Mutating a helical minibinder against Mesorhizobium phasin

A phenylalanine sits among the leucines of one helix in the target, a phasin from Mesorhizobium, offering a broad aromatic ring to pack against. The 82-residue starting binder meets it with both of its helices. None of these binders has been made or assayed, so all structures and binding effects are computed.

Target sequence: MSKVTGKSEMIENVEFSPADPSKVAERVRAVADQSIEQSKEIFSKLSSDAETAQTAVKSTFEMARSTGNELLVRTLAALQANAEAGFTHLEALVAVKSPSEFLELQAAFLRKQIENSAEHAKAIQALMLRASEDVSKPIKDAFEKAWEIRKAA

Starting binder: SEERRRATADQYRDLVAEQRTILRGLSALREALLREAADPDAGLSEEERREAREEAEDLARRARRIRRSLRRLIRKFNRLYN

The predicted pose of the binder on its target:
Amino acid sequence: MSKVTGKSEMIENVEFSPADPSKVAERVRAVADQSIEQSKEIFSKLSSDAETAQTAVKSTFEMARSTGNELLVRTLAALQANAEAGFTHLEALVAVKSPSEFLELQAAFLRKQIENSAEHAKAIQALMLRASEDVSKPIKDAFEKAWEIRKAA
Amino acid sequence: SEERRRATADQYRDLVAEQRTILRGLSALREALLREAADPDAGLSEEERREAREEAEDLARRARRIRRSLRRLIRKFNRLYN
Repeated sequence: MSKVTGKSEMIENVEFSPADPSKVAERVRAVADQSIEQSKEIFSKLSSDAETAQTAVKSTFEMARSTGNELLVRTLAALQANAEAGFTHLEALVAVKSPSEFLELQAAFLRKQIENSAEHAKAIQALMLRASEDVSKPIKDAFEKAWEIRKAA
Repeated sequence: SEERRRATADQYRDLVAEQRTILRGLSALREALLREAADPDAGLSEEERREAREEAEDLARRARRIRRSLRRLIRKFNRLYN
């Protein structure tokens, strides 16, 4: 799994009117990689720390619930889509007969994972923009904690 | 061949470990939702408490689905790679 070492916030990595297209593509890719890995790390933190899970739930109910619930649903959908793609991919790898077929499957899977991460990152960005005022703060705080944990690691 | 088999086994172990972590996180979120729905000091309306319980059941359904898929993968992998 790749690590994200950037110091920027997730929203900060997406620029709306950039002058340099290669920088935009790089930042979108970085944000996409961060979104999926942060989702996995958030669930890792939740699995090891019941107080963190309770705080996230309390914060969701204390804020505007539609944005918090939509973020949770999007995150779960992305993780489940990633898992289903992984299960399907492994089933195909088990049946492979040639080295060239193996490499083609691995390349296709990598492309699919990048696409899924970019879709998830774009969905998260759209939610954060809609909720830029105050309704997404609890979820943003959870993602920022995971982000800071990755930088310290 | 041997290199392909090893790479596939590594990906299998990583996917299994990731899914087990996600299952634990889903369990933690489910328990937190149920605790909040039962907490008289949470400031939740009855509708919000009902929604929290429904969300907890949805998380349980998602966890059961993942668990079933994981069992099928483990059985298939053991049969073909053992």

That ring is target Phe87. Every mutation is in the binder, and each design is compared with the template, meaning the best design so far.

1. After Leu33→Gly, the binder is predicted to hold the target far more loosely than the template does. Leu33, in the first helix, rests against target Val57 and Phe61, and the variant has no reliable pose. Glycine removes the side chain and favors helices poorly, so packing and helix stability may both suffer.

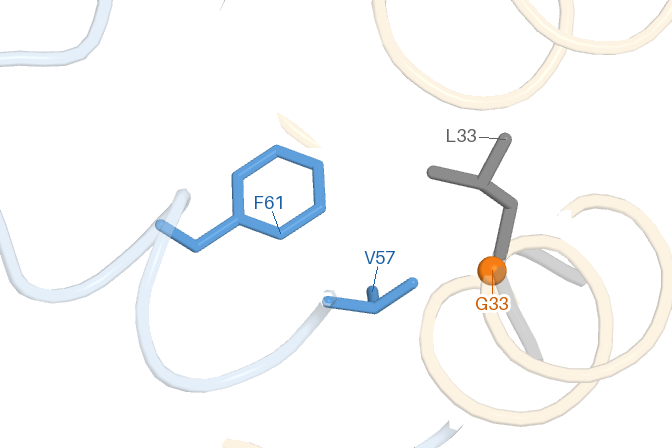
Leu33→Gly overlaid on the template pose by target Val57 and Phe61, with the old side chain gray, the new orange and target residues blue. Only one of the repeated predictions is pictured each time, with dashes for its possible hydrogen bonds; a bond that most other predictions lack is treated as absent in the text.

2. The binder is changed by Gln11→Val/Glu48→Ala, and the predicted result is severely impaired binding. In the template, Gln11 hydrogen-bonds to target Gln106, while Glu48, in the second helix, forms a salt bridge with target Arg65. Neither new side chain can make those bonds, a plausible reason why no convincing complex emerges.

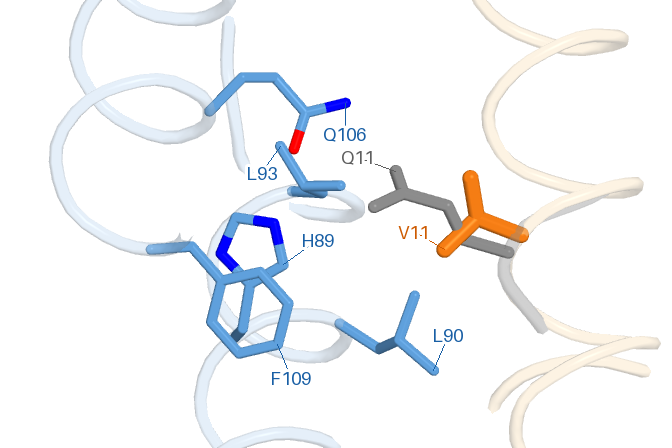
Gln11→Val overlaid on the template pose, near target His89 and Gln106.

3. The Arg4→Leu/Gly25→Val/Arg35→Tyr variant is expected to bind less avidly than the template. Along the first helix, Arg4 lies against target Pro99 and Phe102, Gly25 grazes target Phe43, Leu46 and Ser47, and Arg35 hydrogen-bonds to target Gln54. Lost arginine contacts or crowding by valine could be responsible, but the variant's placement is uncertain.

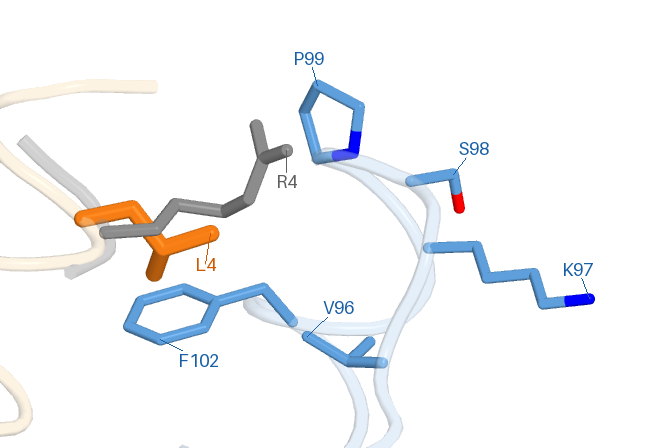
Arg4→Leu overlaid on the template pose, near target Pro99 and Phe102.

4. After Ile22→Leu/Leu29→Arg, the modelled binder holds on more tightly and becomes the template. Ile22 only brushes target Phe43 and Leu79, whereas Leu22 settles against target Leu76 and Leu79. Position 29 trades packing on target Phe43 and Leu46 for a glancing contact with target Leu72. The pose shifts, bringing binder Tyr12 and Val16 onto target Phe87 and breaking the salt bridge from binder Glu18 to target Lys40. Better hydrophobic packing may explain the gain, though neither mutation is tested alone.

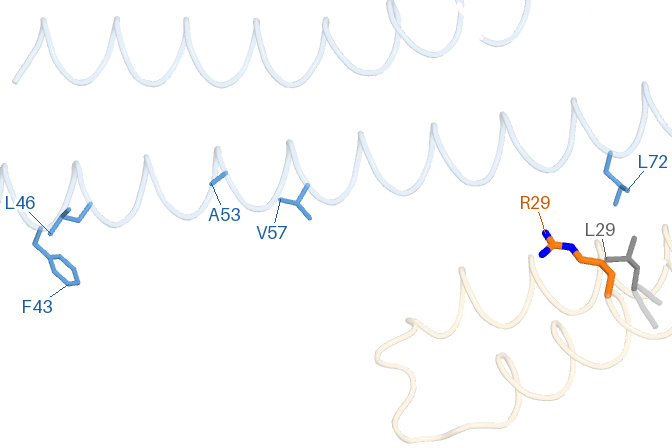
Leu29→Arg with target Phe43, Leu46 and Leu72.

5. With Glu48→Arg/Glu51→Thr/Phe77→Asn, the prediction is a large loss of binding. In the template's second helix, Glu48 now only skims target Phe61, Glu51 pairs with target Arg65, and Phe77 covers target Leu90 and Val94. No dependable pose results, perhaps because a salt bridge and a hydrophobic contact go together.

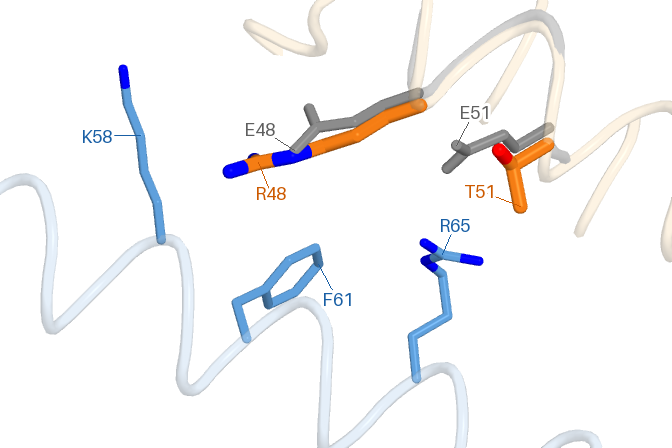
Glu48→Arg/Glu51→Thr overlaid on the template pose, near target Lys58, Phe61 and Arg65.

6. The Gln11→Met/Leu15→Ala/Ser27→Asp variant is expected to bind far less avidly, and its position is unresolved. Methionine cannot replace the hydrogen bond from Gln11 to target Gln106, and alanine is probably too short to cover target Gly86 and Phe87 as Leu15 does. Ser27 has no lasting target contact to lose.

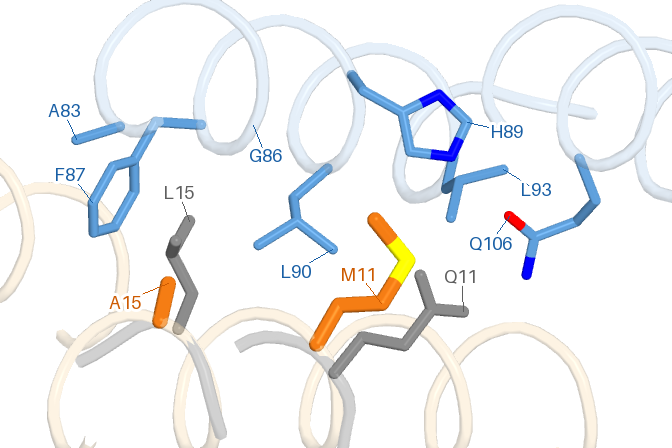
Gln11→Met/Leu15→Ala overlaid on the template pose, near target Gly86, Phe87 and Gln106.

7. After Leu15→Gln/Glu55→Ser, the predicted grip is looser. Gln15 hydrogen-bonds to the backbone of target Ala83 and touches target Gly86 and Leu90, but lacks leucine's packing on target Phe87. Binder Tyr12 and Val16 also leave that ring, and position 55 loses target Asn69. Gains elsewhere, including a salt bridge from binder Glu36 to target Arg65, apparently fall short of compensating.

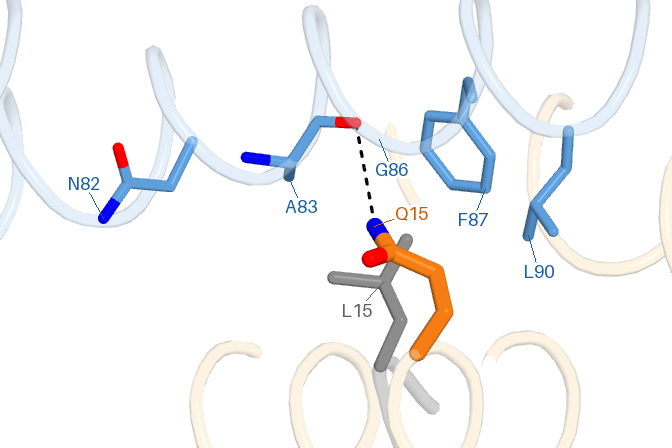
Leu15→Gln with target Ala83, Gly86, Phe87 and Leu90.

8. The binder is changed by Tyr12→Leu/Arg62→Ser/Leu80→Ala. Predicted binding is enhanced, and all three carry forward. Leu12 keeps tyrosine's contact with target Leu90 but not with Phe87. Ser62 gives up target Val73 and Leu76 and just reaches Gln80, while Ala80 leaves target Glu91 and grazes Val94. The smaller side chains may let the helices seat better: the pose shifts, binder Gln11 adds a hydrogen bond to target His89, and binder Gln19 and Leu22 pick up target Phe87 and Gln80, respectively.

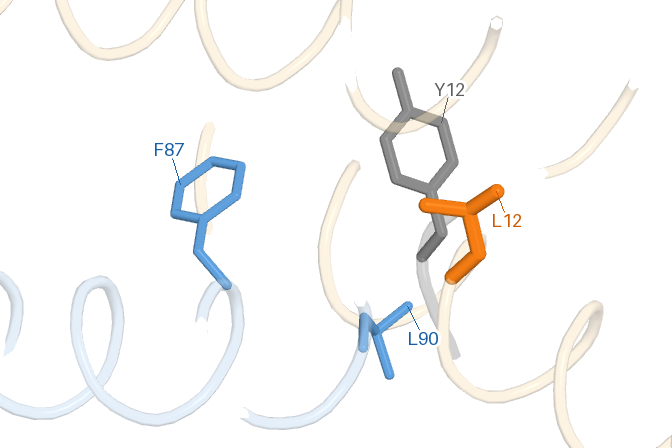
Tyr12→Leu with target Phe87 and Leu90.

9. The Arg4→Val/Gln11→Asn/Leu15→Asn variant is predicted to bind much less avidly. Position 4 moves from target Phe102 to Pro99. Asn11 still bonds to target Gln106 and touches Leu93, but loses His89. Asn15 retains target Leu90 while dropping Gly86 and Phe87, suggesting that a short polar side chain suits this patch poorly.

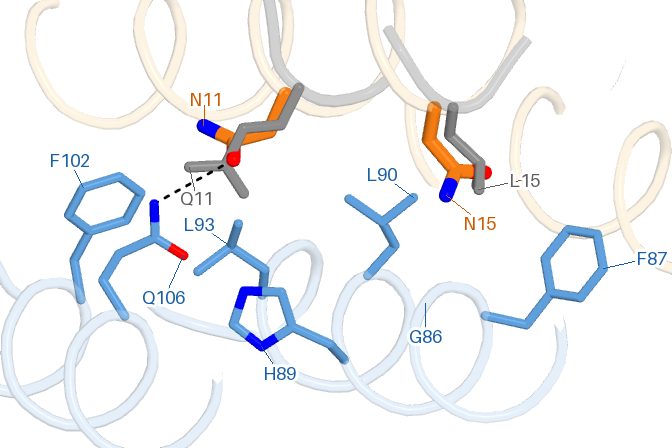
Gln11→Asn/Leu15→Asn with target Phe87, His89, Leu90 and Gln106.

10. After Leu22→Glu/Ile66→Leu, the computed hold is far looser, with no trustworthy pose. In the template, Leu22 nestles against target Leu79 and Gln80, while Ile66 hardly reaches target Phe87. Burying a charge at position 22 seems the likelier problem, though the two mutations are not separated.

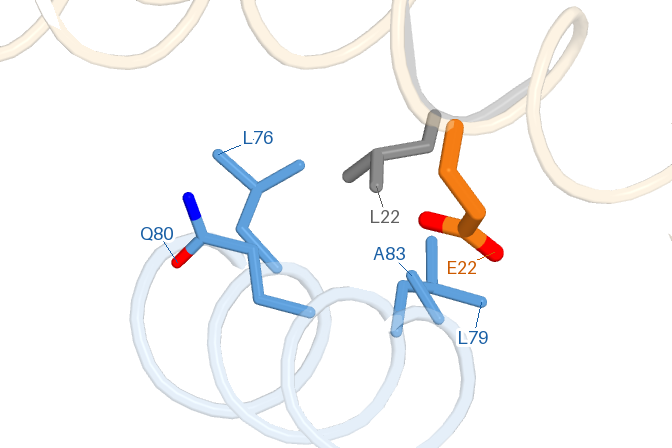
Leu22→Glu overlaid on the template pose, near target Leu76, Leu79 and Gln80.

11. Introducing Arg4→Met/Thr8→Leu/Leu70→Met impairs predicted binding. Met4 adds target Ser98 and Pro99 to the existing Phe102 contact, Leu8 adds target Val94 to Leu93, and Met70 stays on target Phe87. Binder Ser62 even gains a hydrogen bond to target Gln80. Binder Gln11 loses its bond to target His89, but otherwise the contacts do little to explain the decline.

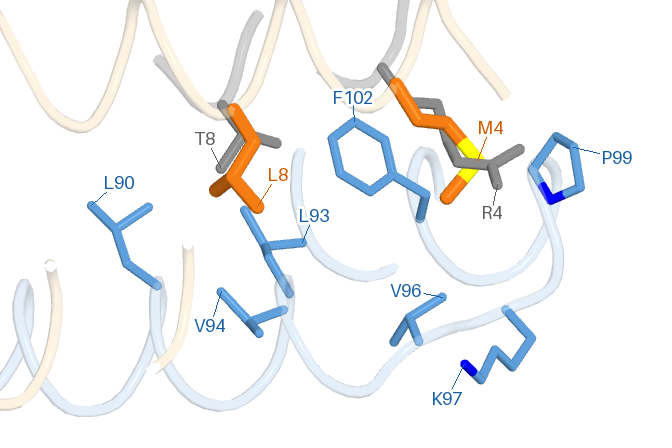
Arg4→Met/Thr8→Leu with target Leu93, Val94, Pro99 and Phe102.

12. The Arg4→Lys/Leu12→Met/Leu73→Ser variant is expected to bind far less avidly and cannot be placed reliably. Arg4 and Leu12, which touch target Phe102 and Leu90 respectively, get fairly conservative replacements. Leu73 spans target Phe87, Leu90 and Glu91, so the small, polar serine is my main suspect.

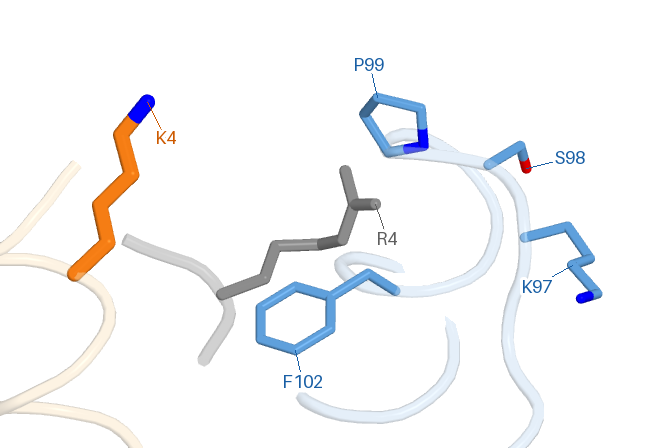
Arg4→Lys overlaid on the template pose, near target Pro99 and Phe102.

13. After Arg29→Glu/Ser62→His, the binder is predicted to hold on more loosely. Binder Arg29 by now lies along target Leu72 and Leu76, whereas glutamate scarcely reaches Leu72. His62, like serine, only skims target Gln80, and binder Leu22 loses its contact there. Arginine's longer hydrocarbon stretch may provide packing that glutamate cannot.

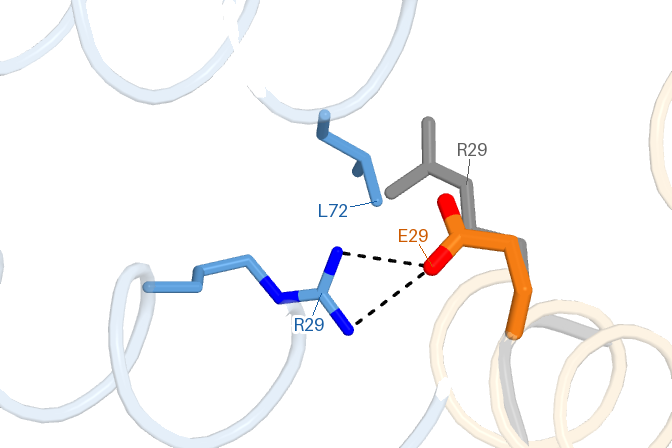
Binder Arg29→Glu with the target's own Arg29 and Leu72, the template overlaid on the new pose.

14. The binder is changed by Ser69→Trp/Leu70→Ile, and weaker binding follows in the prediction. Both second-helix positions stay on target Phe87, and tryptophan also reaches target Glu84. On the first helix, however, Thr8 loses target Leu93 and Gln11 loses target His89. Reshaping the packing around the ring may disturb the neighboring helix.

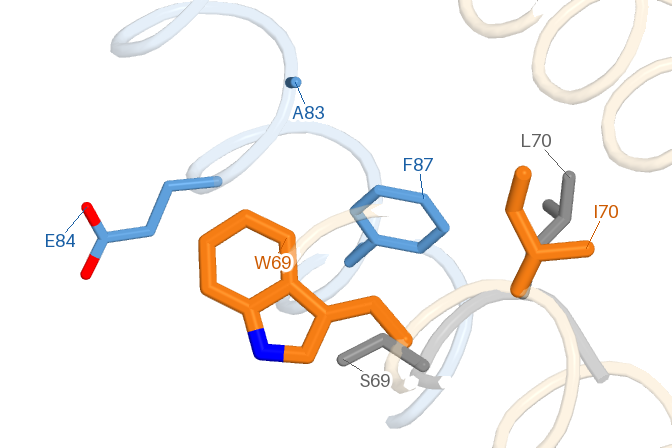
Ser69→Trp/Leu70→Ile with target Ala83, Glu84 and Phe87.

15. The Leu26→Phe variant is expected to bind less avidly. Either side chain reaches from the first helix to target Leu76, but with phenylalanine, binder Leu22 loses target Gln80. The larger, stiffer ring finds no new partner and may hinder packing one turn away.

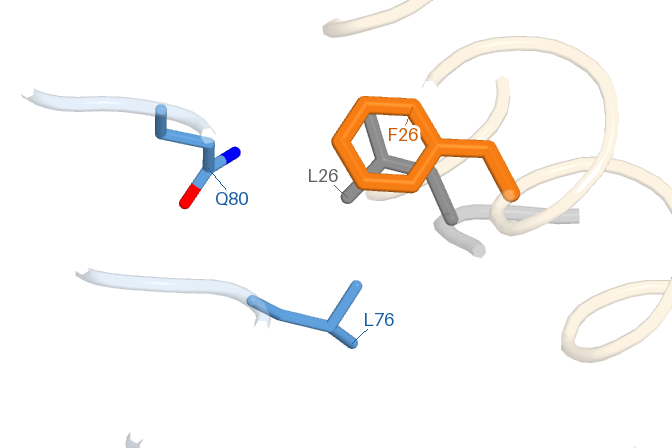
Leu26→Phe with target Leu76 and Gln80.

16. After Thr8→Leu/Gln11→Trp, the modelled grip is far looser and no clear pose remains. In the template, Thr8 touches target Leu93, and Gln11 bonds to target His89 and Gln106. Leu8 is compatible with a defined pose in design 11, so suspicion falls on the bulky tryptophan at this polar spot.

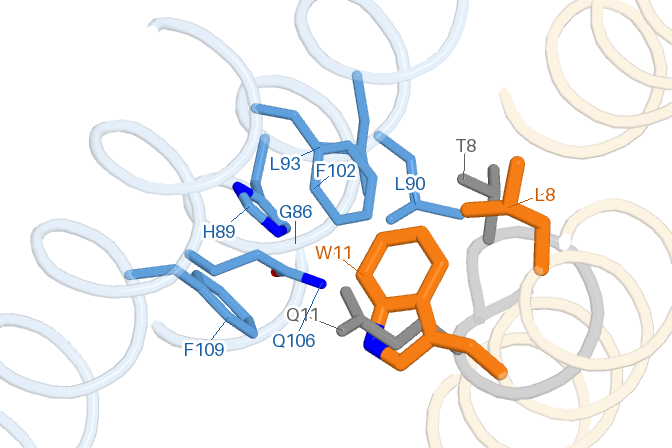
Thr8→Leu/Gln11→Trp overlaid on the template pose, near target His89, Leu93 and Gln106.

17. With Gln19→Val, predicted binding is enhanced, and this becomes the template. Gln19, in the first helix, contacts target Ala83 and Phe87. Valine keeps only the ring, while binder Ile66 now packs against target Gln80 and Phe87. A compact nonpolar side chain probably suits the aromatic surface and lets the second helix close in.

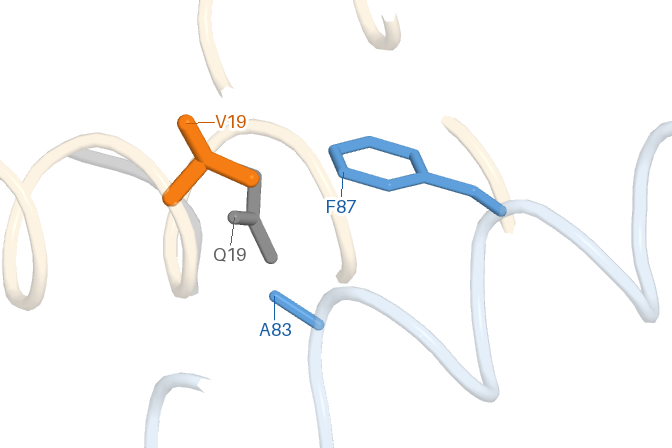
Gln19→Val with target Ala83 and Phe87.

18. The Gln11→Asp variant is expected to bind about as well as the template, which stays unchanged. Aspartate preserves the hydrogen bonds to target His89 and Gln106 and touches Leu90. Binder Ala7 and Glu18 gain target Phe102 and Asn82, respectively, while binder Ile66 loses target Gln80. Keeping the polar partners seems to matter more than having glutamine itself.

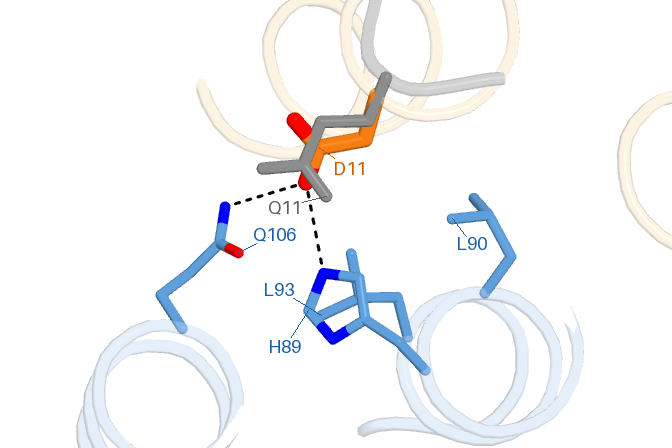
Gln11→Asp with target His89, Leu90 and Gln106.

The best overall is design 17, which carries Tyr12→Leu/Gln19→Val/Ile22→Leu/Leu29→Arg/Arg62→Ser/Leu80→Ala. It is predicted to bind far better than the starting binder, with a confidently modelled interface.

Final binder: SEERRRATADQLRDLVAEVRTLLRGLSARREALLREAADPDAGLSEEERREAREEAEDLARSARRIRRSLRRLIRKFNRAYN

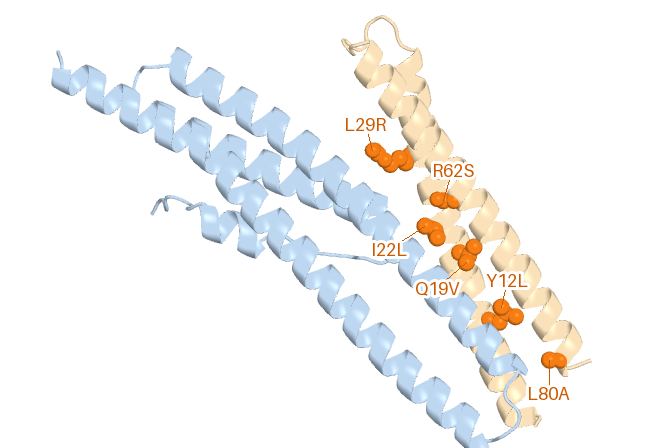
The final complex, with the target pale blue, the binder pale orange and side chains that differ from the start as orange spheres.

For this target, the predictions favor a compact, mostly aliphatic surface around its Phe87 and Leu90. Binder Leu15, Val19, Ile66, Ser69, Leu70 and Leu73 surround the ring, and binder Leu12 helps cover Leu90. On one side, binder Leu22 meets target Leu79 and Gln80, and the long side chain of binder Arg29 lies on target Val73 and Leu76. On the other, binder Phe77 and Tyr81 cover target Val94, and binder Arg4 rests on target Phe102. The polar edges favor a side chain at binder position 11 that bonds to both target His89 and Gln106, as glutamine and aspartate do, and the final model pairs binder Arg72 and Lys76 with target Glu91.

The predictions disfavor phenylalanine at binder position 26. They also argue against nonpolar residues or asparagine at 11, small or polar residues at 15, 73 and 77, and glutamate at 22 or 29, although that evidence comes from combined mutations. Extra bulk does not reliably help, even when it adds contacts, so favor side chains that let both helices sit against the target together.